The target is a phage-related protein from Clostridia, or possibly one domain of it: MEDKICISINNKKFNKENEKTKEAIYKALNKLCELILQFEENGQPFERIFNNEAIKYDVFDNNFYTYKFRYADNTQLRILYHFVREKDKIIIELHQYAVKRRNNKSYIEAFEKYVKNYNK

The starting design is an 83-residue minibinder: QSARERRREFERLARLLTRLGLVRVFPRPGATGDDEDAPDYNVFVEPRDPDADDDERHFHLFARVSRREALEALREVYREMLQ

The predicted pose of the binder on its target:
């Protein structure tokens, strides 16, 4: 039986988000999951999958990663996700997201603050 | 219950359940749709959990499924919705 992937969206603003941004988030999660499964299918040890820059852009404490998803010219979505591996399933927890425009890196400080507060 | 009828039902259920926020259906890269048994789809399904916190969304991913398998998943979501 194939491993099950479960998605958790642990972000209170998601349900009230505009539909274009929600669609981008679903597309990003779908692509991320495809990449994870592709690496697993190719025999990569699961723990080493997250050493691949196609799946992660930055690494934060406590197994938080960012994923960069381009969904329009010059417009990128950054998601901050937490990864949990259980015996028979993979859990991807989306915690934060940001729409990045050229020359705007304010999401990095926000994600760092979130991760630091998450532990407390 | 021809292949054409299954395809039409799949398309109708996918539209309905997506509009209701219960599923998201994605064709995989390179999917042609010509073979209903090819692994052409990823389907996100929100499981029913009446005790779930409204501030969190949870989905089960049926990855790399055929249209036939996806249709069965959509039928199950639809039946649970009617309960």
């Amino acid at each position: 039986m194939e491993d099950k992937i479960c998605i958790s969206i642990n972000n209170k603003k998601f349900n009230k988000e505009n539909e274009k941004t929600k669609e981008a988030i679903y597309k990003a999660l779908n692509k991320l999951c495809e990449l994870i499964l592709q690496f697993e299918e190719n025999g990569q040890p699961f723990e080493r999958i997250f050493n691949n820059e196609a799946i992660k852009y930055d690494v934060f404490d406590n197994n938080f990663y960012t994923y960069k998803f381009r969904y329009a010219d010059n417009t990128q979505l950054r998601i901050l996700y937490h990864f949990v591996r259980e015996k028979d399933k993979i859990i991807i927890e989306l915690h934060q997201y940001a729409v990045k425009r050229r020359n705007n890196k304010s999401y990095i400080e926000a994600f760092e603050k979130y991760v630091k507060n998450y532990n407390k | 219950q021809s292949a054409r009828e299954r395809r039409r039902e799949f398309e109708r259920l996918a539209r309905l359940l997506t509009r209701l926020g219960l599923v998201r259906v994605f064709p995989r890269p390179g999917a042609t749709g010509d073979d209903e048994d090819a692994p052409d789809y990823n389907v996100f399904v929100e499981p029913r959990d009446p005790d779930a916190d409204d501030d969190e969304r949870h989905f089960h991913l049926f990855a790399r499924v055929s249209r036939r398998e996806a249709l069965e998943a959509l039928r199950e979501v639809y039946r649970e919705m009617l309960q």

The site on the target combines a strand, Lys4 to Ile9, with neighboring helical surface. It offers backbone for strand pairing, hydrophobic side chains such as Ile5, Ile7, Tyr26 and Leu29, and polar ones such as Asn30, Lys31 and Glu34. The binder lays its third strand alongside the target strand, while side chains from its sheet reach the helices. All structures and binding effects described here are computed, not measured. Mutations are always in the binder, and each mutant is compared with the parent sequence, meaning the best design up to that point.

## Position 29: glutamate

When proline 29 to glutamate is modeled, the complex with the target is stabilized. The loop proline only grazes target Glu34, whereas glutamate forms a salt bridge with target Lys31. This new charge pair probably explains the gain, and the mutation is carried forward.

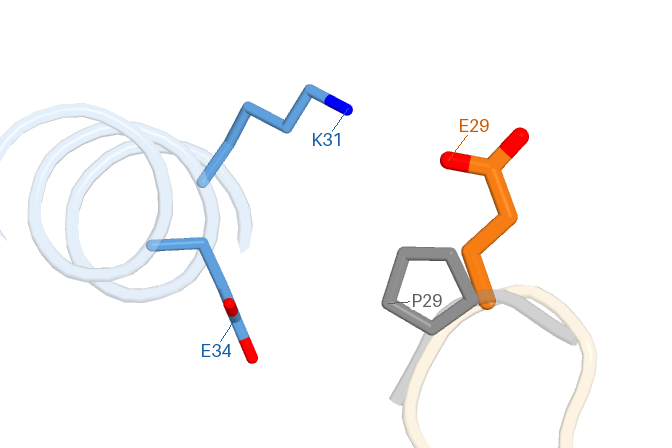
Proline 29 to glutamate, with the old side chain in gray, the new one in orange, and target Lys31 and Glu34 in blue. Here and below, any dashes link polar atoms that lie close in one sampled model; a bond that most other predictions lack is treated as absent in the text.

## Positions 26, 56 and 59

Here is what phenylalanine 26 to leucine, glutamate 56 to aspartate and phenylalanine 59 to lysine do together: they sharply lower predicted affinity. In the parent sequence, Phe26 rests against target Tyr26, Lys27 and Asn30, binder Glu56 touches target Asn10, and binder Phe59 covers target Ile7, Ile9 and Tyr26. The mutant cannot be placed reliably on the target. Removing the rings and putting a charge at a hydrophobic patch are plausible causes, but no single mutation can be blamed.

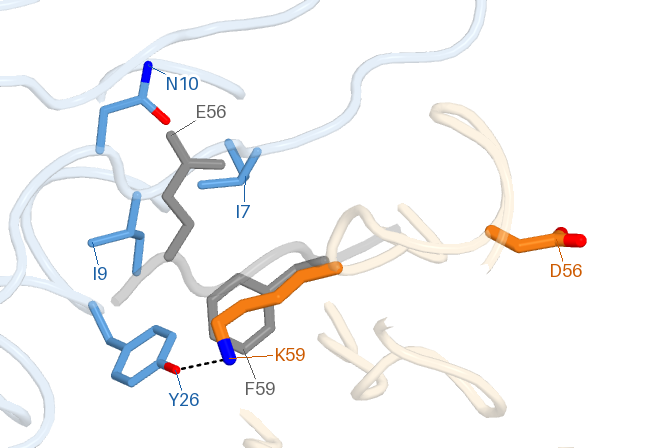
Phenylalanine 59 to lysine and glutamate 56 to aspartate, with target Ile7, Ile9, Asn10 and Tyr26.

## Position 42: lysine

The modeled interaction of the asparagine 42 to lysine mutant is far weaker than that of the parent sequence. Asn42, on the binder's second strand, hydrogen bonds to target Asn30 and Glu34. With lysine, no trustworthy binding arrangement emerges. A positive charge might seem to suit a nearby glutamate, but the short amide, which both donates and accepts hydrogen bonds, apparently fits much better.

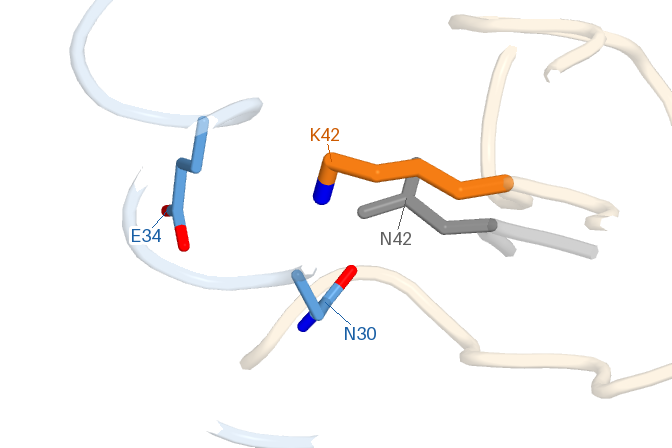
Asparagine 42 to lysine, with target Asn30 and Glu34.

## Position 62: histidine

In silico, phenylalanine 62 to histidine should lower affinity for the target. The third-strand phenylalanine leans on target Asp3, while histidine finds no lasting partner. Binder Arg57 also loses its hydrogen bond to target Asn15. The larger, less polar ring may help seat the strand.

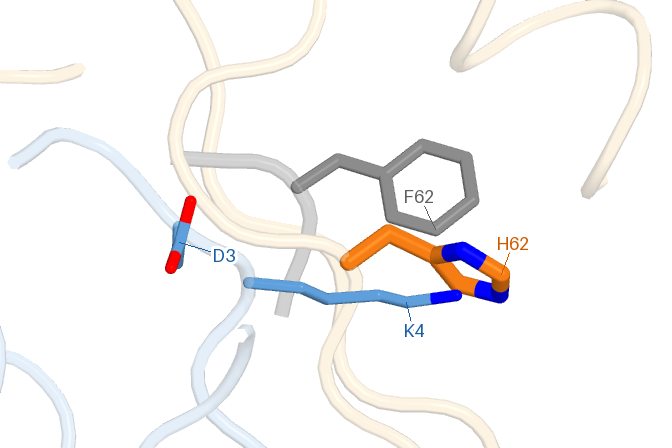
Phenylalanine 62 to histidine, with target Asp3 and Lys4.

## Position 61: phenylalanine

If leucine 61 to phenylalanine is tested, it is expected to come out about level with the parent sequence. Either residue pairs its backbone with target Ile5 and contacts target Ile5 and Cys33, but the ring trades target Ile7 for Asn30. Binder Asp55 and Glu56 lose their loop contacts, and binder Arg57 loses its backbone bond to target Ile9. The extra bulk seems tolerated without net benefit, and leucine stays.

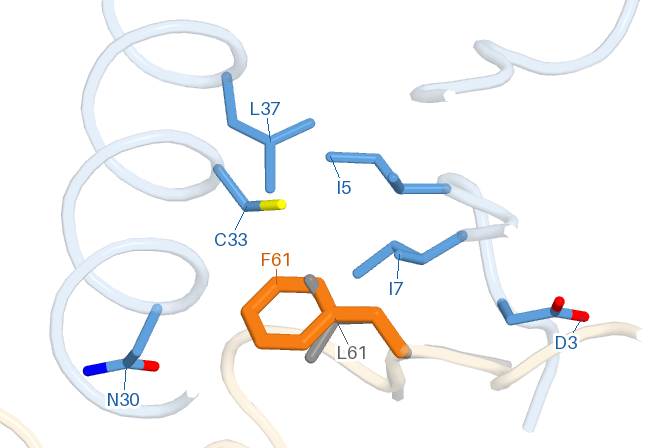
Leucine 61 to phenylalanine, with target Ile5, Ile7, Asn30 and Cys33 among the residues drawn.

## Position 26: aspartate

The predicted effect of phenylalanine 26 to aspartate, judged against the parent sequence, is a reduction in binding. The first-strand ring spans target Tyr26, Lys27 and Asn30, whereas aspartate only hydrogen bonds to that asparagine. Elsewhere, binder Phe44 reaches target Tyr26, the binder loop trades contacts with target Asn10 and Lys12 for backbone bonds to Asn11, and binder Arg64 loses its salt bridge to target Glu34. The new contacts apparently cannot replace a broad nonpolar face.

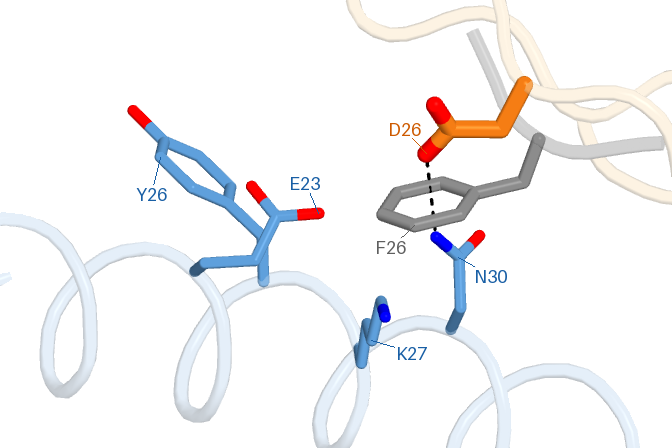
Phenylalanine 26 to aspartate, with target Glu23, Tyr26, Lys27 and Asn30.

## Positions 26, 55 and 59

When phenylalanine 26 to threonine, aspartate 55 to glutamine and phenylalanine 59 to leucine are modeled together, the complex is strongly destabilized. In the parent sequence, both rings touch target Tyr26, and the loop aspartate lies against target Lys12. The mutant has no dependable bound structure to inspect. Shrinking both aromatic residues may strip too much packing from around target Tyr26, although the loop mutation could also contribute.

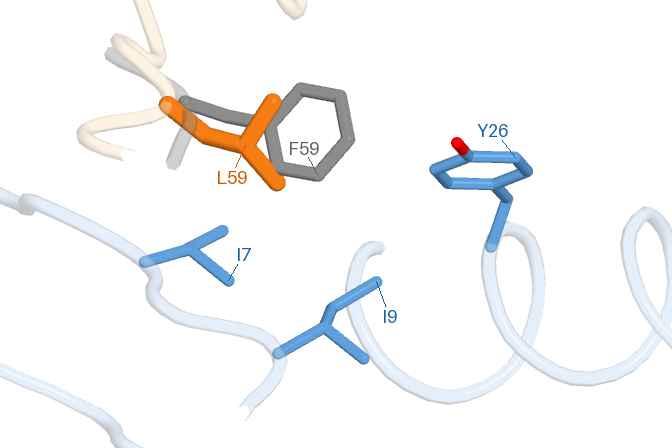
Phenylalanine 59 to leucine, with the mutant overlaid on the earlier design's pose beside target Ile7, Ile9 and Tyr26.

## Position 44: tyrosine

Here is what phenylalanine 44 to tyrosine does to this binder: it greatly lowers predicted affinity. From the second strand, phenylalanine nestles among target Ile7, Leu29 and Asn30. Tyrosine still touches target Asn30 and hydrogen bonds to its backbone, but leaves the hydrophobic residues. Contacts from binder Asp55 and Glu56 disappear, as does the backbone bond between binder Arg57 and target Ile9. The pocket probably cannot take a hydroxyl without displacing the ring.

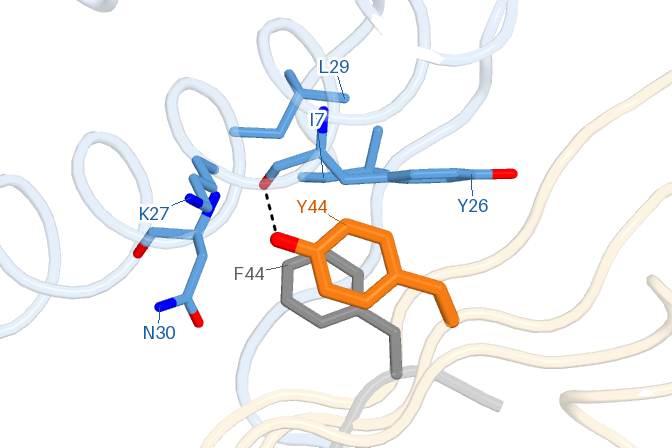
Phenylalanine 44 to tyrosine, with target Ile7, Tyr26, Lys27, Leu29 and Asn30.

## Position 60: tyrosine

The modeled interaction of the histidine 60 to tyrosine mutant keeps roughly the strength of the parent sequence. This third-strand position exchanges a hydrogen bond to target Asp3 for contact with target Cys6, while binder Arg57 loses its hydrogen bond to target Asn15. Gains and losses appear to cancel, and the mutation is not kept.

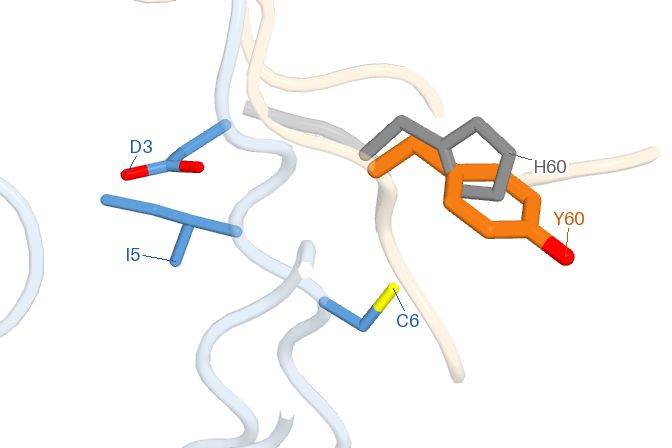
Histidine 60 to tyrosine, with target Asp3, Ile5 and Cys6.

## Position 60: leucine

In silico, histidine 60 to leucine should raise affinity for the target. Leucine also gives up the bond to target Asp3, but settles against target Lys4. Lysine has a long hydrocarbon stem, which may offer better nonpolar packing than tyrosine finds at target Cys6. Leu60 joins Glu29 in the parent sequence.

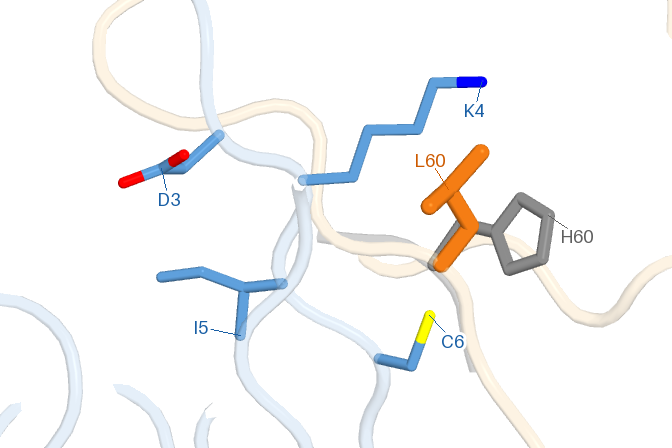
Histidine 60 to leucine, with target Asp3, Lys4, Ile5 and Cys6.

## Position 56: aspartate

If glutamate 56 to aspartate is tested alone, it is predicted to fall behind the parent sequence. The loop glutamate lies against target Asn10, whereas aspartate merely brushes target Asn10 and Lys12. The salt bridge from binder Arg64 to target Glu34 also goes. Since the charge is unchanged, shorter reach is a likely cause.

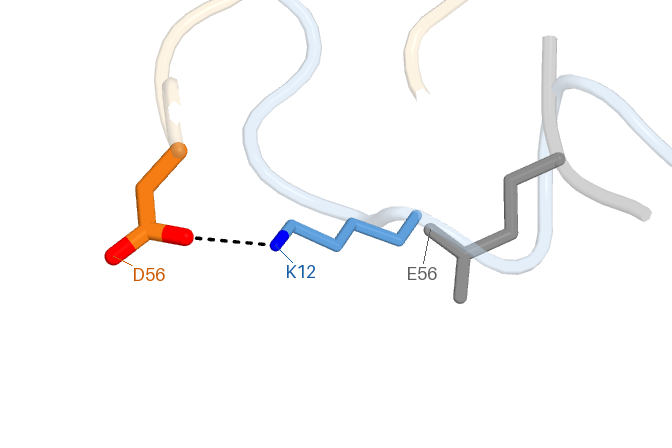
Glutamate 56 to aspartate near target Lys12, with the old binder overlaid on the new pose.

## Positions 25, 59 and 61

The computed effect of valine 25 to isoleucine, phenylalanine 59 to alanine and leucine 61 to phenylalanine is a reduction in binding. Binder position 25 has no persistent target contact in either form. The alanine retains backbone pairing with target Ile7 but loses the ring's contacts with target Ile9 and Tyr26, and the new phenylalanine again trades target Ile7 for Asn30. The binder shifts, gaining a hydrogen bond from its Glu46 to target Tyr26 while losing loop contacts and backbone pairing with target Ile9. Because Phe61 alone is about neutral in an earlier parent sequence, Ala59 is the main suspect, though it is not isolated.

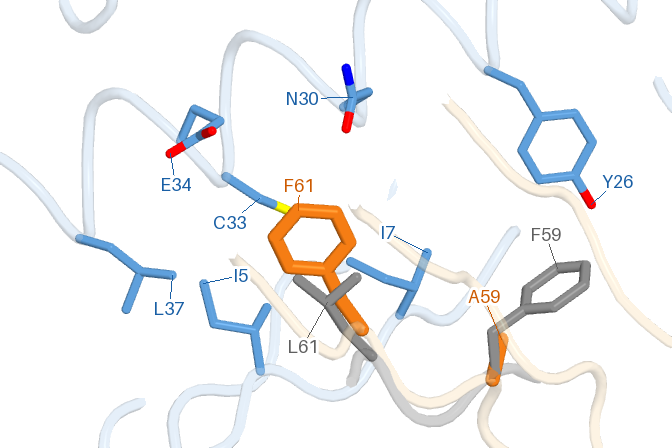
Leucine 61 to phenylalanine and phenylalanine 59 to alanine, with target residues including Ile5, Ile7, Tyr26, Asn30 and Cys33.

## Position 29: tryptophan

When glutamate 29 to tryptophan is modeled, the complex is destabilized. Tryptophan lies across target Lys31 and Glu34 but cannot form glutamate's salt bridge to the lysine. Binder His58 also loses contact with target Ser8, and binder Arg64 its salt bridge to target Glu34. Complementary charge seems more useful here than a large surface.

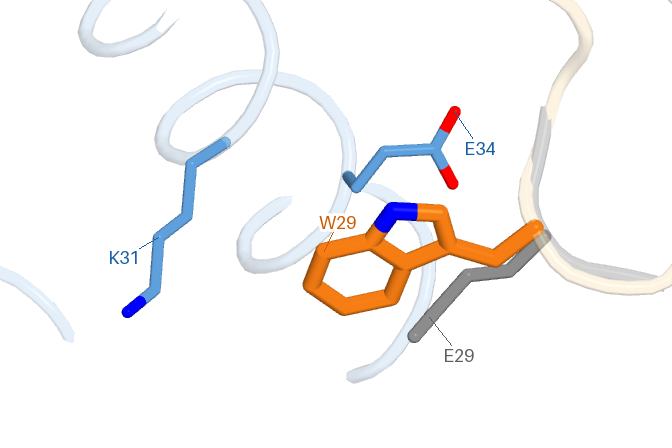
Glutamate 29 to tryptophan near target Lys31 and Glu34, with the old binder overlaid on the new pose.

## Positions 57, 59 and 64

Together, arginine 57 to tyrosine, phenylalanine 59 to valine and arginine 64 to tyrosine lower this binder's predicted affinity by a large margin. Binder Tyr57 keeps the backbone bond to target Ile9 and adds packing with target Ile9 and Asn15. The valine still touches target Ile9 and Tyr26, but binder positions 59 and 61 lose their backbone bonds to target Ile7 and Ile5. Binder Tyr64 touches target Glu34 and Leu37 without arginine's salt bridges to target Glu34 and Glu41, and binder Arg28 loses its bridge too. Lost strand pairing and charge pairing probably outweigh new contacts elsewhere with target Glu19 and Tyr26, but the mutations cannot be separated.

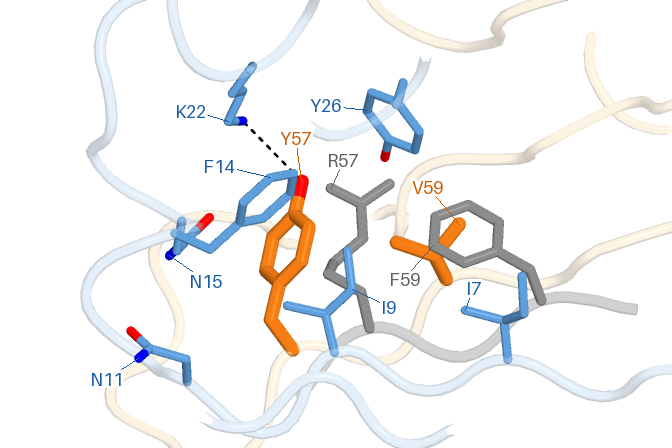
Arginine 57 to tyrosine and phenylalanine 59 to valine, with target residues including Ile7, Ile9, Phe14, Asn15 and Tyr26.

## Positions 24, 46 and 61

With arginine 24 to glutamine, glutamate 46 to arginine and leucine 61 to alanine, the modeled interaction gains strength over the parent sequence. On the first strand, glutamine stays against target Tyr26 but forfeits the salt bridge to target Glu23. Binder loop position 46 has no lasting target contact before or after. The alanine keeps its backbone bond to target Ile5 and touches target Ile5 and Ile7, though no longer Cys33. Binder Asp55 gains a backbone hydrogen bond to target Asn15 as the loop releases target Asn10 and Lys12. These contacts do not clearly explain the gain, and all three mutations are carried forward together.

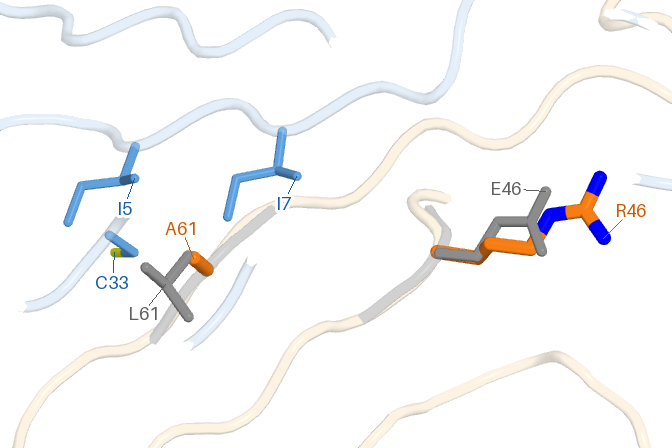
Leucine 61 to alanine and glutamate 46 to arginine, with target Ile5, Ile7 and Cys33.

## Positions 28, 55 and 59

In silico, arginine 28 to tyrosine, aspartate 55 to leucine and phenylalanine 59 to tyrosine should lower affinity severely. Binder Tyr28 touches target Glu34 where arginine forms a salt bridge. The leucine preserves the backbone bond to target Asn15, and binder Tyr59 keeps phenylalanine's contacts while adding a hydrogen bond to target Tyr26. Salt bridges from binder Glu29 to target Lys31 and from binder Arg64 to target Glu34 also vanish. Disruption of this charged cluster is a plausible cause, though any of the mutations may contribute, and none is kept.

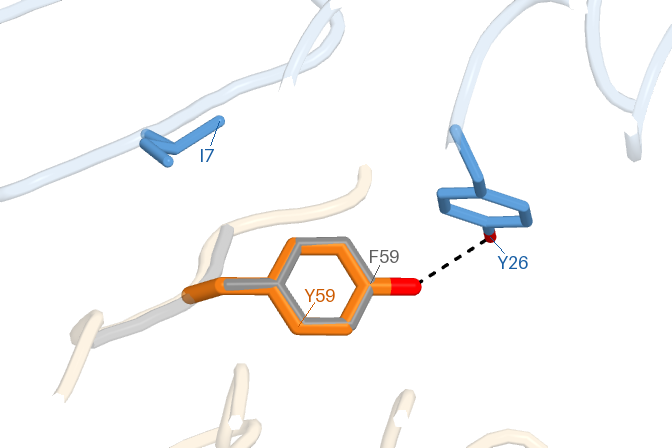
Phenylalanine 59 to tyrosine, with target Ile7 and Tyr26.

## The resulting design

The best design overall carries proline 29 to glutamate, histidine 60 to leucine, arginine 24 to glutamine, glutamate 46 to arginine and leucine 61 to alanine. It is predicted to bind far better than the starting design, and its interface is modeled with confidence.

Its sequence is: QSARERRREFERLARLLTRLGLVQVFPREGATGDDEDAPDYNVFVRPRDPDADDDERHFLAFARVSRREALEALREVYREMLQ

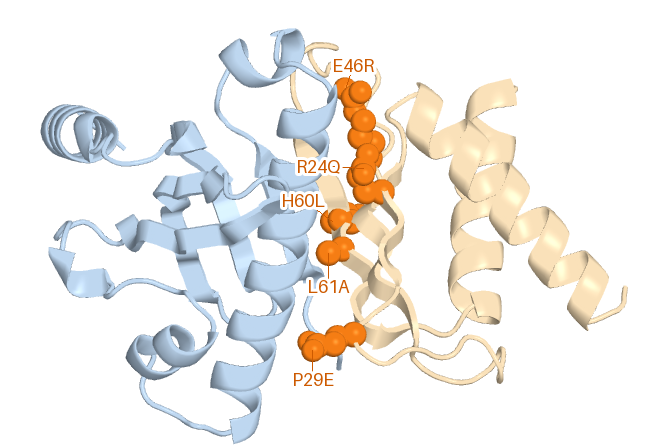
The whole final complex, with the target in pale blue, the binder in pale orange, and side chains that differ from the start as orange spheres.

## What the target wants from a binder

The predictions favor a binder strand whose positions 57, 59 and 61 pair with the backbone of target Ile9, Ile7 and Ile5, supported by phenylalanines at binder positions 26, 44 and 59. They argue against aspartate at 26 and even an added hydroxyl at 44. Every mutant that replaces Phe59 fares worse, although each carries other mutations too. Along the same binder strand, leucine is favored at 60 and phenylalanine over histidine at 62, while 61 appears to accept nonpolar side chains of quite different sizes.

Around this core, the predictions favor well-matched polar partners: binder Asn42 for target Asn30 and Glu34, binder Glu29 for target Lys31, and binder Arg28 and Arg64 for the acidic patch of target Glu34 and Glu41. Support for those arginines, as for binder Gln24, Arg46 and Ala61, comes only from combined mutations. The predictions advise against lysine at 42, shortening the glutamate at 56, and replacing the salt bridges to target Lys31 and Glu34 with aromatic bulk.